A patch of protein surface that mixes positive charges, negative charges and exposed backbone is an awkward thing to bind, because each polar group that gives up water needs a suitable partner in return. That is the problem posed by this site on a DUF6973 domain-containing protein from Corynebacterium, where charged helices lie beside a loop at the end of the chain.

The target sequence: MDCTRAKSAIQEAERISGQRFPGPSGDNIQDADRHCIWQALTTVRSHADLARRIAQAHERDRPGPPRSTHMARTSNRTGRDVVLRHENHGSGAVNECHAAADNGRLVII

The binder is an antibody Fv, and its heavy-chain and light-chain variable domains start as: VH: QVQLVQSGAEVKKPGASVKVSCKAFGYTFPDSVMHWVRQAPGQGLEWVGWIQIQYGATRYAQKFQGRVTMTRDTSISTAYMELSRLRSDDTAVYYCARDLWSPDEYSISWGQGTMVTVSS VL: DIQMTQSPSSVSASVGDRVTIACQASQYISSNLNWYQQRPGKAPQLLIYKASTLQSGVPSRFSGSGSGTDFTLTINSLQPEDFATYYCQQTYKPPQTFGGGTKLEIK

Predicted complex (target, then binder):
Amino acid sequence: MDCTRAKSAIQEAERISGQRFPGPSGDNIQDADRHCIWQALTTVRSHADLARRIAQAHERDRPGPPRSTHMARTSNRTGRDVVLRHENHGSGAVNECHAAADNGRLVII
Amino acid sequence: QVQLVQSGAEVKKPGASVKVSCKAFGYTFPDSVMHWVRQAPGQGLEWVGWIQIQYGATRYAQKFQGRVTMTRDTSISTAYMELSRLRSDDTAVYYCARDLWSPDEYSISWGQGTMVTVSS
Amino acid sequence: DIQMTQSPSSVSASVGDRVTIACQASQYISSNLNWYQQRPGKAPQLLIYKASTLQSGVPSRFSGSGSGTDFTLTINSLQPEDFATYYCQQTYKPPQTFGGGTKLEIK
Repeated sequence: MDCTRAKSAIQEAERISGQRFPGPSGDNIQDADRHCIWQALTTVRSHADLARRIAQAHERDRPGPPRSTHMARTSNRTGRDVVLRHENHGSGAVNECHAAADNGRLVII
Repeated sequence: QVQLVQSGAEVKKPGASVKVSCKAFGYTFPDSVMHWVRQAPGQGLEWVGWIQIQYGATRYAQKFQGRVTMTRDTSISTAYMELSRLRSDDTAVYYCARDLWSPDEYSISWGQGTMVTVSS
Repeated sequence: DIQMTQSPSSVSASVGDRVTIACQASQYISSNLNWYQQRPGKAPQLLIYKASTLQSGVPSRFSGSGSGTDFTLTINSLQPEDFATYYCQQTYKPPQTFGGGTKLEIK
């Protein structure tokens, strides 16, 4: 159940961030937005600890360069935070991630 | 604590360029966004743009697009805003403002401002 | 661009009064709104971020409320040091526009 919700959130985040920030992905604003949305949706649909643990498992299974890991961790934490700190739900959390991306609060390589 | 110190006042003729600096103290410079905001004498605040310090991504207000360039030098903890093709209505105090995205704290610190006067 | 309409443009009040300043966005901005105080000759200083979160070190007589498009800054029990100009700013979508300001004058 929880793993299925996490996979659905990843796919939905890819769709939403690709629509908002068109173009190829790769350590850019689209990728940062996608990570934020993925973690926000997982937190809304389940809880923040699950979102954090899944992200950590993903990093262990697919290690990347330190800069890319830093970007992903920053975007992931922001995604959980927009839900926890501000009672955002669903589309509200997505909008907060878009705002973070548009305003330089997500790390972009 | 966090302190932003800007370069001194500038007097320029129309058509010239100006480059304002903003040096950061008391914080890890790369993990921030630097905004530039201006204020014409007796007027309100106008957002110019931001630079994400770590990797140099920028966003400018449309009215400044093509005339403004924001850069940084992380080795000396300094951000820059350069405005070209100056006009008299560019006369303003130019502020840098650091936007910190800490998980535990959201804060904005402002520099003291740099007066740029454009006159013939 | 998102336009920020701030009202009133000026207000005179006495020490101890409650003052309310309004800020309206032309588009939905969720809670992405900051409030600043600017004293004459000084840089702006952050009072409130995310519409209602009080910045550390800011007196509790300041409060903010609102979401979406309509926002309010309230100063309870006005003090002499509160004489300043107040600005709202949306931080939702660039350009991060400011309201026109509210000059607070102490009677």

Numbering runs sequentially along each chain and follows no antibody scheme. Every structure here is computed, and every verdict rests on a predicted interface, with no affinity measured. Each mutant is made from the running best and compared with it, beginning with the starting design.

Changing Y to L at light-chain position 92, in CDR-L3, is predicted to impair binding. The tyrosine's backbone hydrogen-bonds to target N103. Leucine has the same backbone, but the mutant cannot be placed reliably, so the contacts leave the loss unexplained.

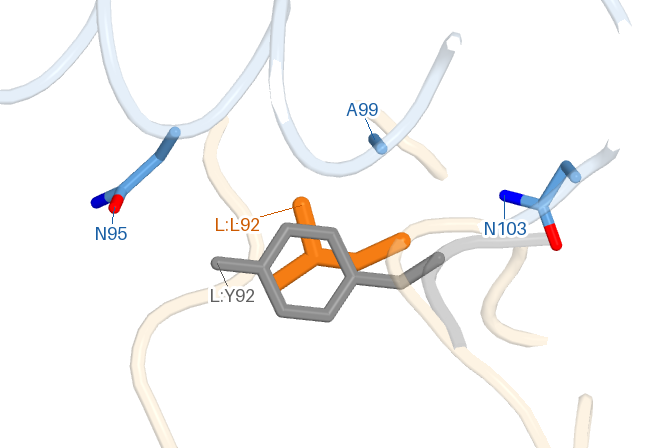
Light-chain Y (gray) to L (orange) at position 92, with target N95, A99 and N103 in blue. Only one of the repeated predictions is pictured each time, with dashes for its possible hydrogen bonds; the discussion ignores those that don't recur across predictions.

In the same loop, Q to V at light-chain position 96 is strongly disfavored by the calculation. The glutamine hydrogen-bonds to target N103, and no dependable pose emerges with valine. A short hydrocarbon side chain presumably leaves that asparagine wanting a partner.

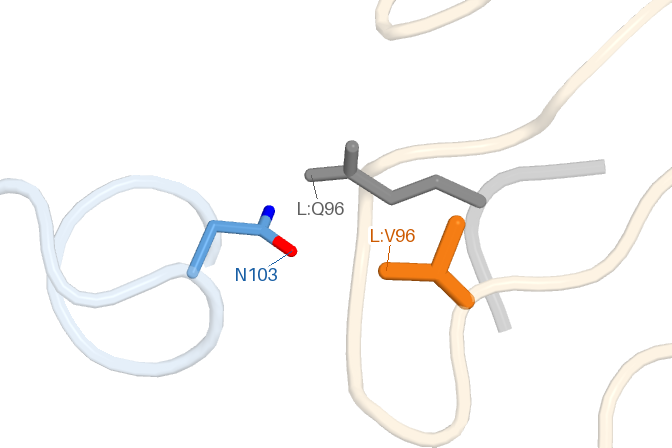
Light-chain Q to V at position 96, with target N103.

Substituting R to H at heavy-chain position 59, in CDR-H2, is predicted to impair binding severely. Arginine forms a salt bridge with target D102. The mutant's pose is uncertain, but histidine, shorter and mostly neutral, probably lacks both the reach and the charge.

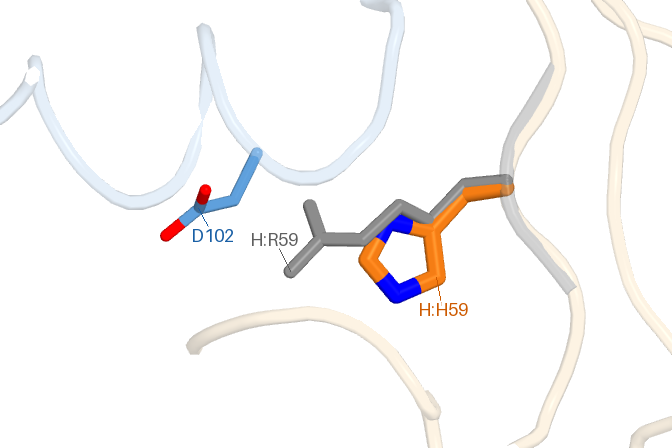
Heavy-chain R to H at position 59, laid onto the earlier pose, with target D102.

With Y to F at light-chain position 92, predicted binding is about unchanged. Phenylalanine keeps the backbone hydrogen bond to target N103 and rests against target N95 and A99. The hydroxyl looks dispensable, but with nothing gained, tyrosine stays.

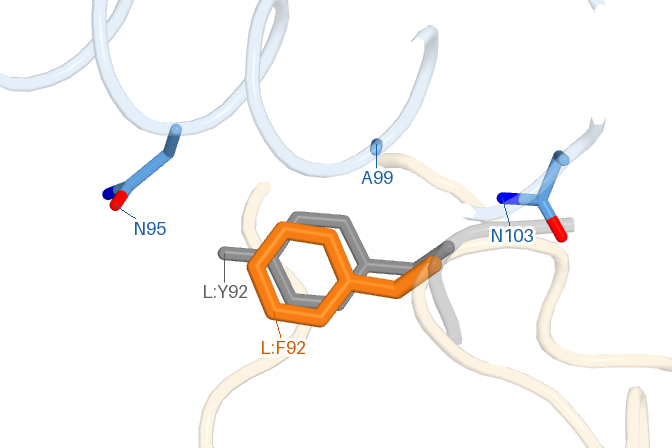
Light-chain Y to F at position 92, with target N95, A99 and N103.

The calculation strongly disfavors D to Q at heavy-chain position 99, in CDR-H3. Aspartate makes a salt bridge with R105 in the target's terminal loop, while the glutamine mutant finds no convincing placement. A neutral amide appears to be a poor stand-in for the charge.

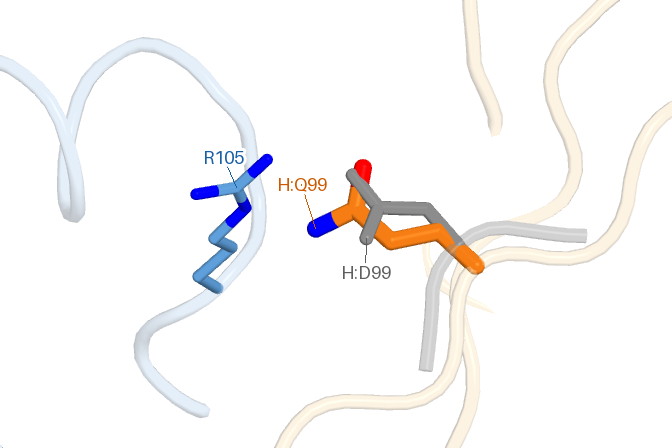
Heavy-chain D to Q at position 99, laid onto the earlier pose, with target R105.

Going from Y to S at light-chain position 92 is predicted to impair binding. The model is too uncertain to show whether the backbone bond to target N103 survives. Serine may support the loop less well, though no contact demonstrates this.

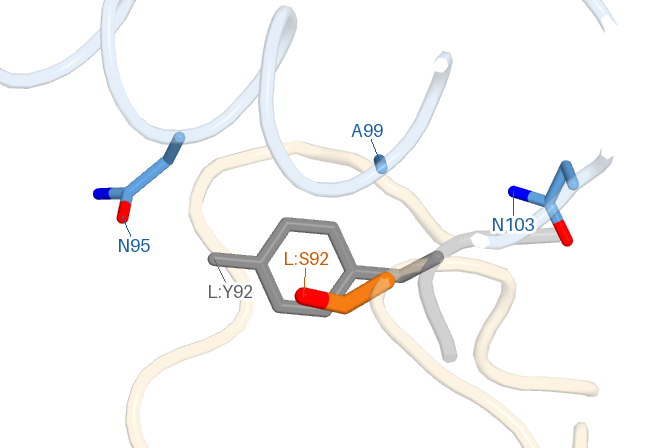
Light-chain Y to S at position 92, with target N95, A99 and N103.

The substitution Y to N at light-chain position 92 makes little difference to the prediction and is not kept. Asparagine retains the backbone bond to target N103 and adds a hydrogen bond to target N95. Since phenylalanine and asparagine are tolerated while leucine and serine are not, neither size nor polarity alone explains this position.

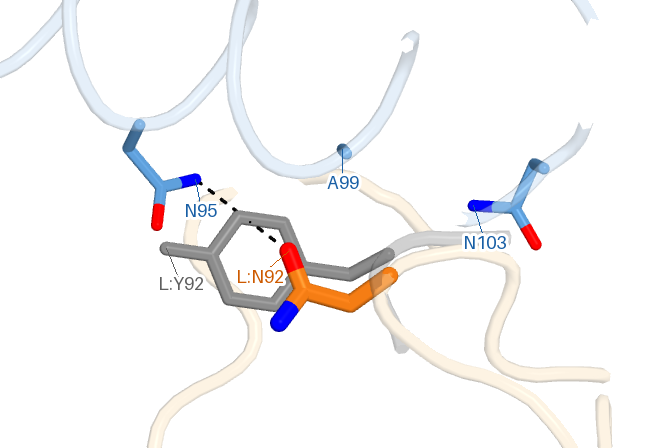
Light-chain Y to N at position 92, with target N95, A99 and N103.

Reversing a charge, D to R at heavy-chain position 99, is predicted to impair binding greatly. The acid that pairs with target R105 is gone, and no reliable pose remains. Repulsion between arginines may contribute, but the glutamine result suggests that losing the acid is damaging enough.

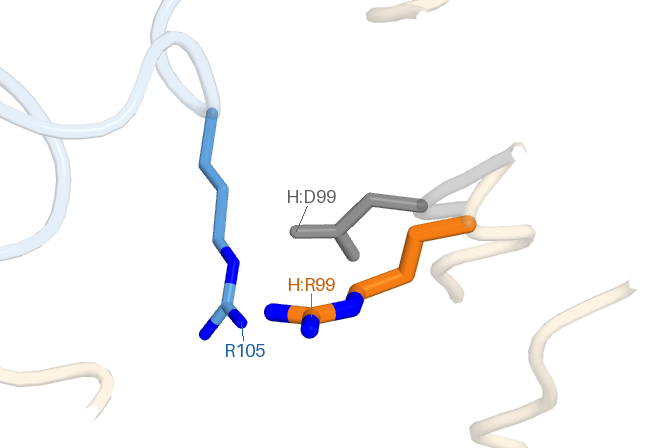
Heavy-chain D to R at position 99, laid onto the earlier pose, with target R105.

In CDR-L1, N to F at light-chain position 32 is predicted to improve binding, and this mutant becomes the running best. A hydrogen bond to target E96 gives way to a ring lying across target N95, E96 and A99. Even a polar helix offers carbon surface, and covering it may be worth more than the old bond. Elsewhere, heavy-chain Y55 gains a hydrogen bond to target H70, and light-chain Y92 loses its backbone bond to target N103.

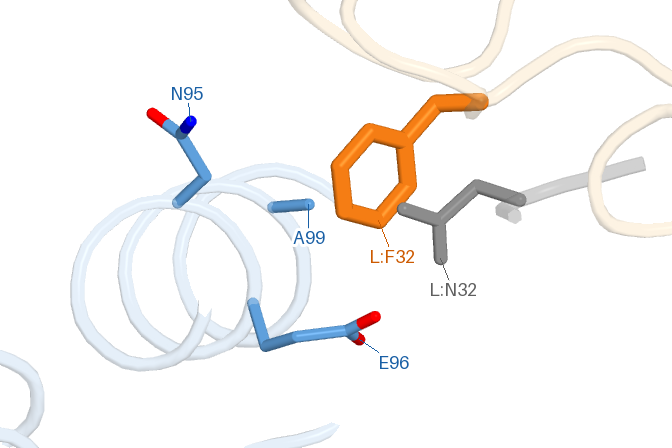
Light-chain N to F at position 32, with target N95, E96 and A99.

Changing T to D at light-chain position 91, in CDR-L3, is favored by the calculation and carried forward. Aspartate preserves the backbone hydrogen bond to target N103 and adds a salt bridge to target R105, already the partner of heavy-chain D99. Arginine's broad charged end can engage acids from both chains, which plausibly explains the gain. Heavy-chain W101 also settles against target T78 and A100, and heavy-chain P103 against target V82.

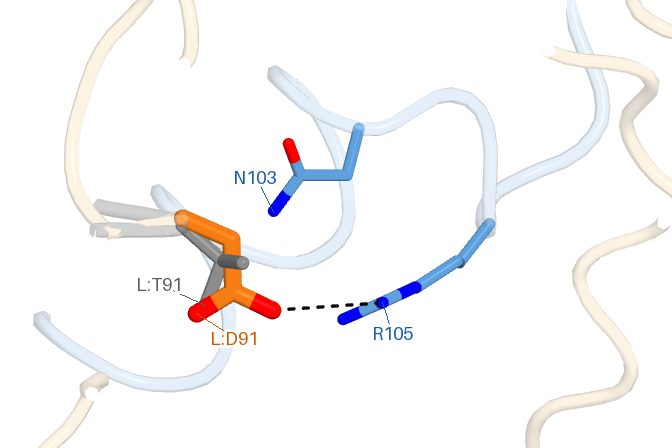
Light-chain T to D at position 91, with target N103 and R105.

In CDR-H1, P to T at heavy-chain position 30 leaves predicted binding about level, so proline stays. Neither residue touches the target consistently, which probably leaves the new hydroxyl little to do.

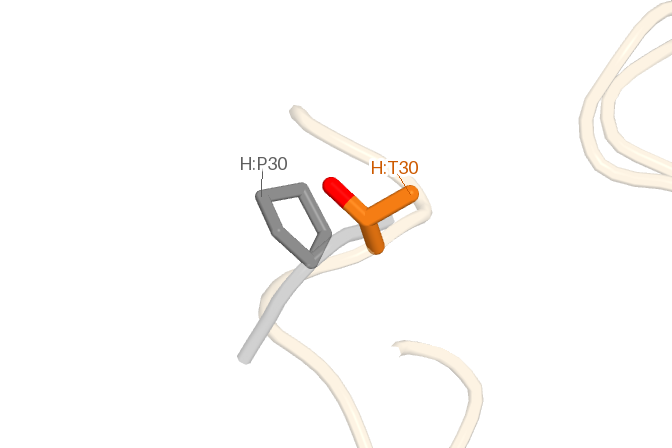
Heavy-chain P to T at position 30, with no target residue near enough to draw.

Next door, D to E at heavy-chain position 31 is essentially neutral in the calculation and is set aside. Glutamate carries the same charge a little farther out, but neither acid makes a lasting target contact.

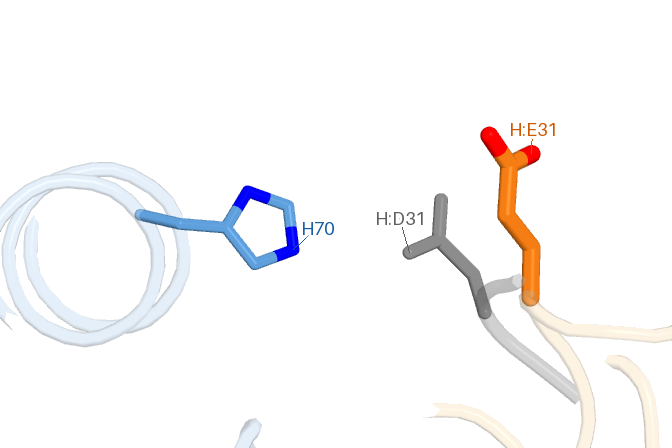
Heavy-chain D to E at position 31, with target H70.

The substitution Y to Q at heavy-chain position 55, in CDR-H2, is predicted to impair binding. Tyrosine nestles against target R67, V107 and I109 and hydrogen-bonds to target H70, whereas glutamine keeps only the V107 contact. Heavy-chain Q52 and Q54 also lose their packing with target V107 and H70, respectively, so the ring seems to help seat its neighbours.

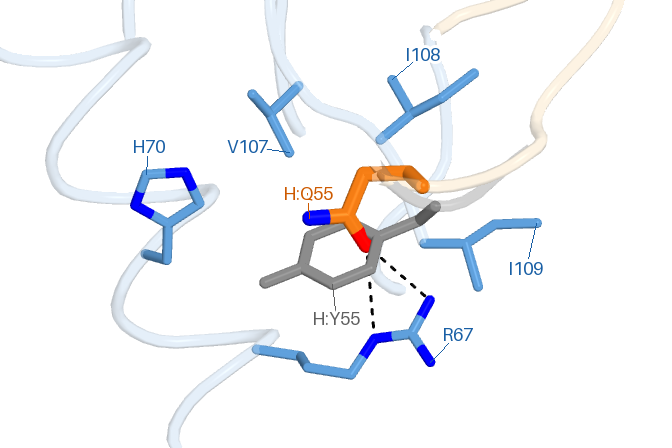
Heavy-chain Y to Q at position 55, with target R67, H70, V107, I108 and I109.

Switching R to F at heavy-chain position 59 is heavily disfavored by the calculation. The salt bridge to target D102 disappears, and the ring finds no stable contact in exchange. Together with the histidine mutant, this points to a need for a long, positively charged side chain.

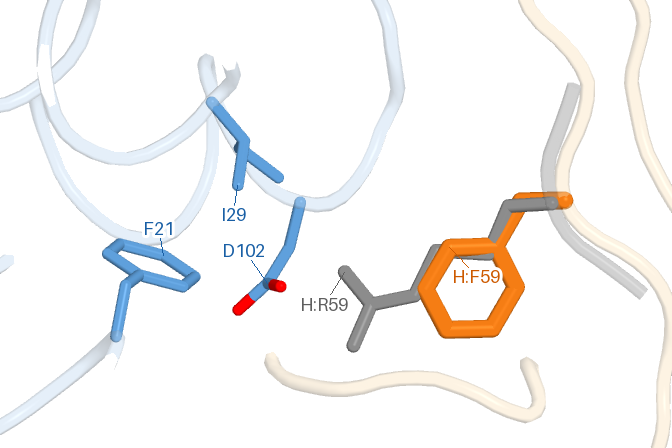
Heavy-chain R to F at position 59, with target F21, I29 and D102.

Predicted binding hardly moves with Y to F at heavy-chain position 106, in CDR-H3, and tyrosine is retained. It hydrogen-bonds to target R105 in the starting design but only grazes it in the running best, as does phenylalanine. Its hydroxyl apparently contributes little here.

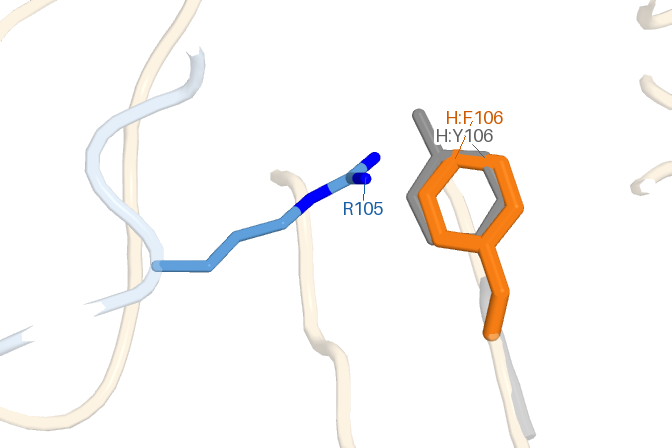
Heavy-chain Y to F at position 106, with target R105.

In CDR-L3, P to A at light-chain position 94 is predicted to improve binding and joins the running best. Proline simply leans on target D102, while alanine makes a backbone hydrogen bond to it. The likely reason is that alanine has the backbone NH that proline lacks. In addition, heavy-chain Y55 and R59 gain packing against target H70 and I29, respectively, and the light-chain Y92 backbone bonds to target R20.

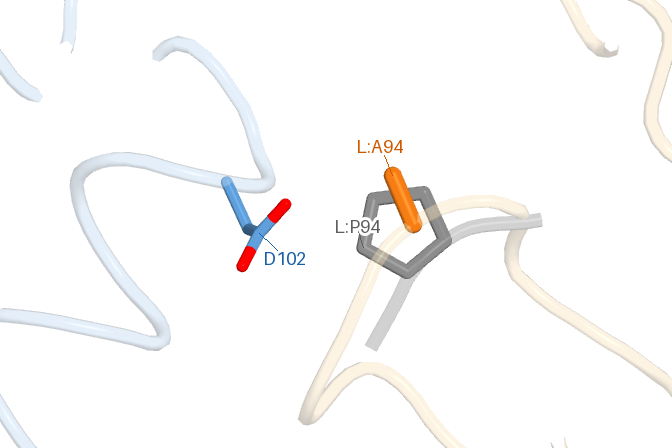
Light-chain P to A at position 94, with target D102.

With Y to D at light-chain position 92, the calculation shows no clear preference, and the running best stands. The backbone bond to target R20 persists, but tyrosine's hydrogen bond and packing with target N95 vanish, and light-chain K93 comes close to the like-charged R20. These contacts do not explain why the substitution is tolerated.

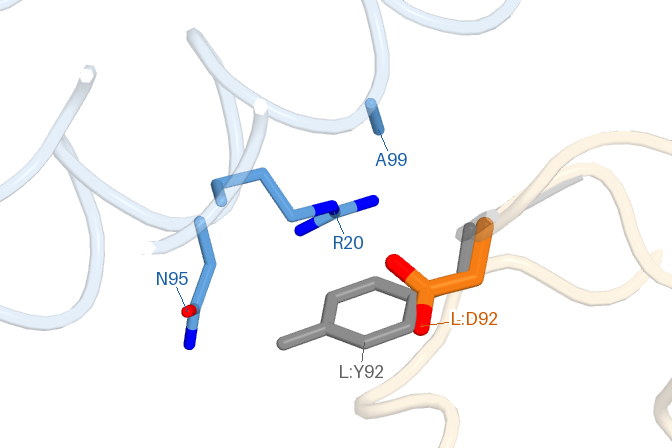
Light-chain Y to D at position 92, with target R20, N95 and A99.

Changing P to N at heavy-chain position 103, in CDR-H3, is predicted to impair binding. Proline sits against target D81 and V82, while asparagine holds no persistent contact, and heavy-chain W101 loses touch with target T78 and A100. This proline probably supplies both a nonpolar surface and a loop shape that positions the tryptophan.

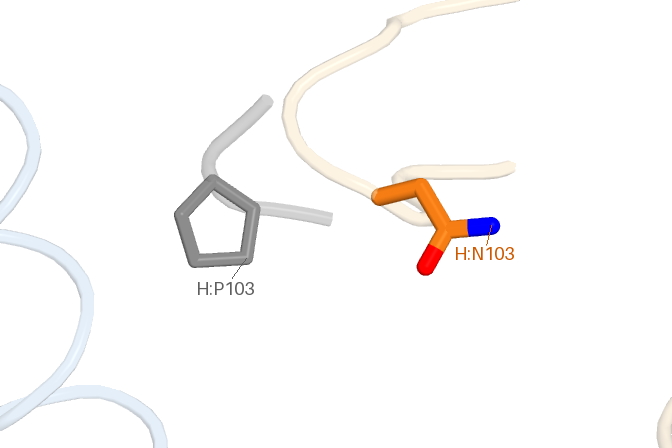
Heavy-chain P to N at position 103, with the old binder laid onto the new pose and no target residue near enough to draw.

The best design overall carries three light-chain substitutions: N to F at position 32, T to D at position 91 and P to A at position 94. The calculation strongly favors it over the start, with moderate confidence in the modelled interface.

Its sequence: VH: QVQLVQSGAEVKKPGASVKVSCKAFGYTFPDSVMHWVRQAPGQGLEWVGWIQIQYGATRYAQKFQGRVTMTRDTSISTAYMELSRLRSDDTAVYYCARDLWSPDEYSISWGQGTMVTVSS VL: DIQMTQSPSSVSASVGDRVTIACQASQYISSFLNWYQQRPGKAPQLLIYKASTLQSGVPSRFSGSGSGTDFTLTINSLQPEDFATYYCQQDYKAPQTFGGGTKLEIK

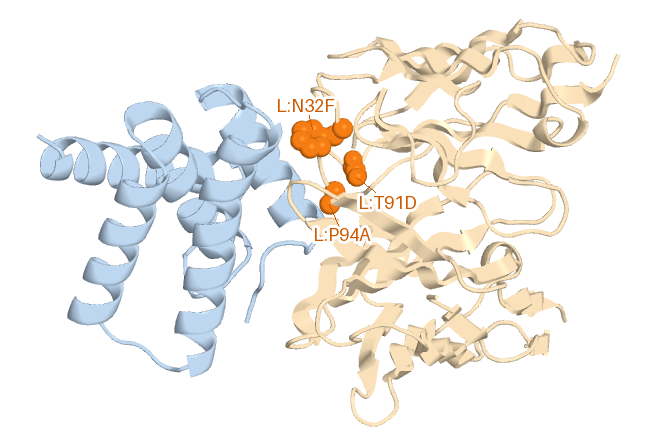
The final complex, with the target pale blue, the binder pale orange and the side chains that differ from the start as orange spheres.

For this target, the predictions favor matching the polar stretch from D102 to R105 closely. That means arginine at heavy-chain 59 for target D102, a hydrogen-bonding glutamine at light-chain 96 for target N103, and aspartates at heavy-chain 99 and light-chain 91 for target R105. Alanine at light-chain 94 adds a backbone that can bond to target D102.

Around that centre they favor rings: phenylalanine at light-chain 32 against the helix, tyrosine at heavy-chain 55 against the terminal loop, and proline at heavy-chain 103 near W101 of the same chain. The changes tried at heavy-chain 30, 31 and 106 matter little, and light-chain 92 accepts tyrosine, phenylalanine, asparagine or aspartate, though leucine and serine are disfavored. Above all, the predictions warn against removing the charge at heavy-chain 59 or 99, or trading the light-chain 96 amide for a short nonpolar side chain.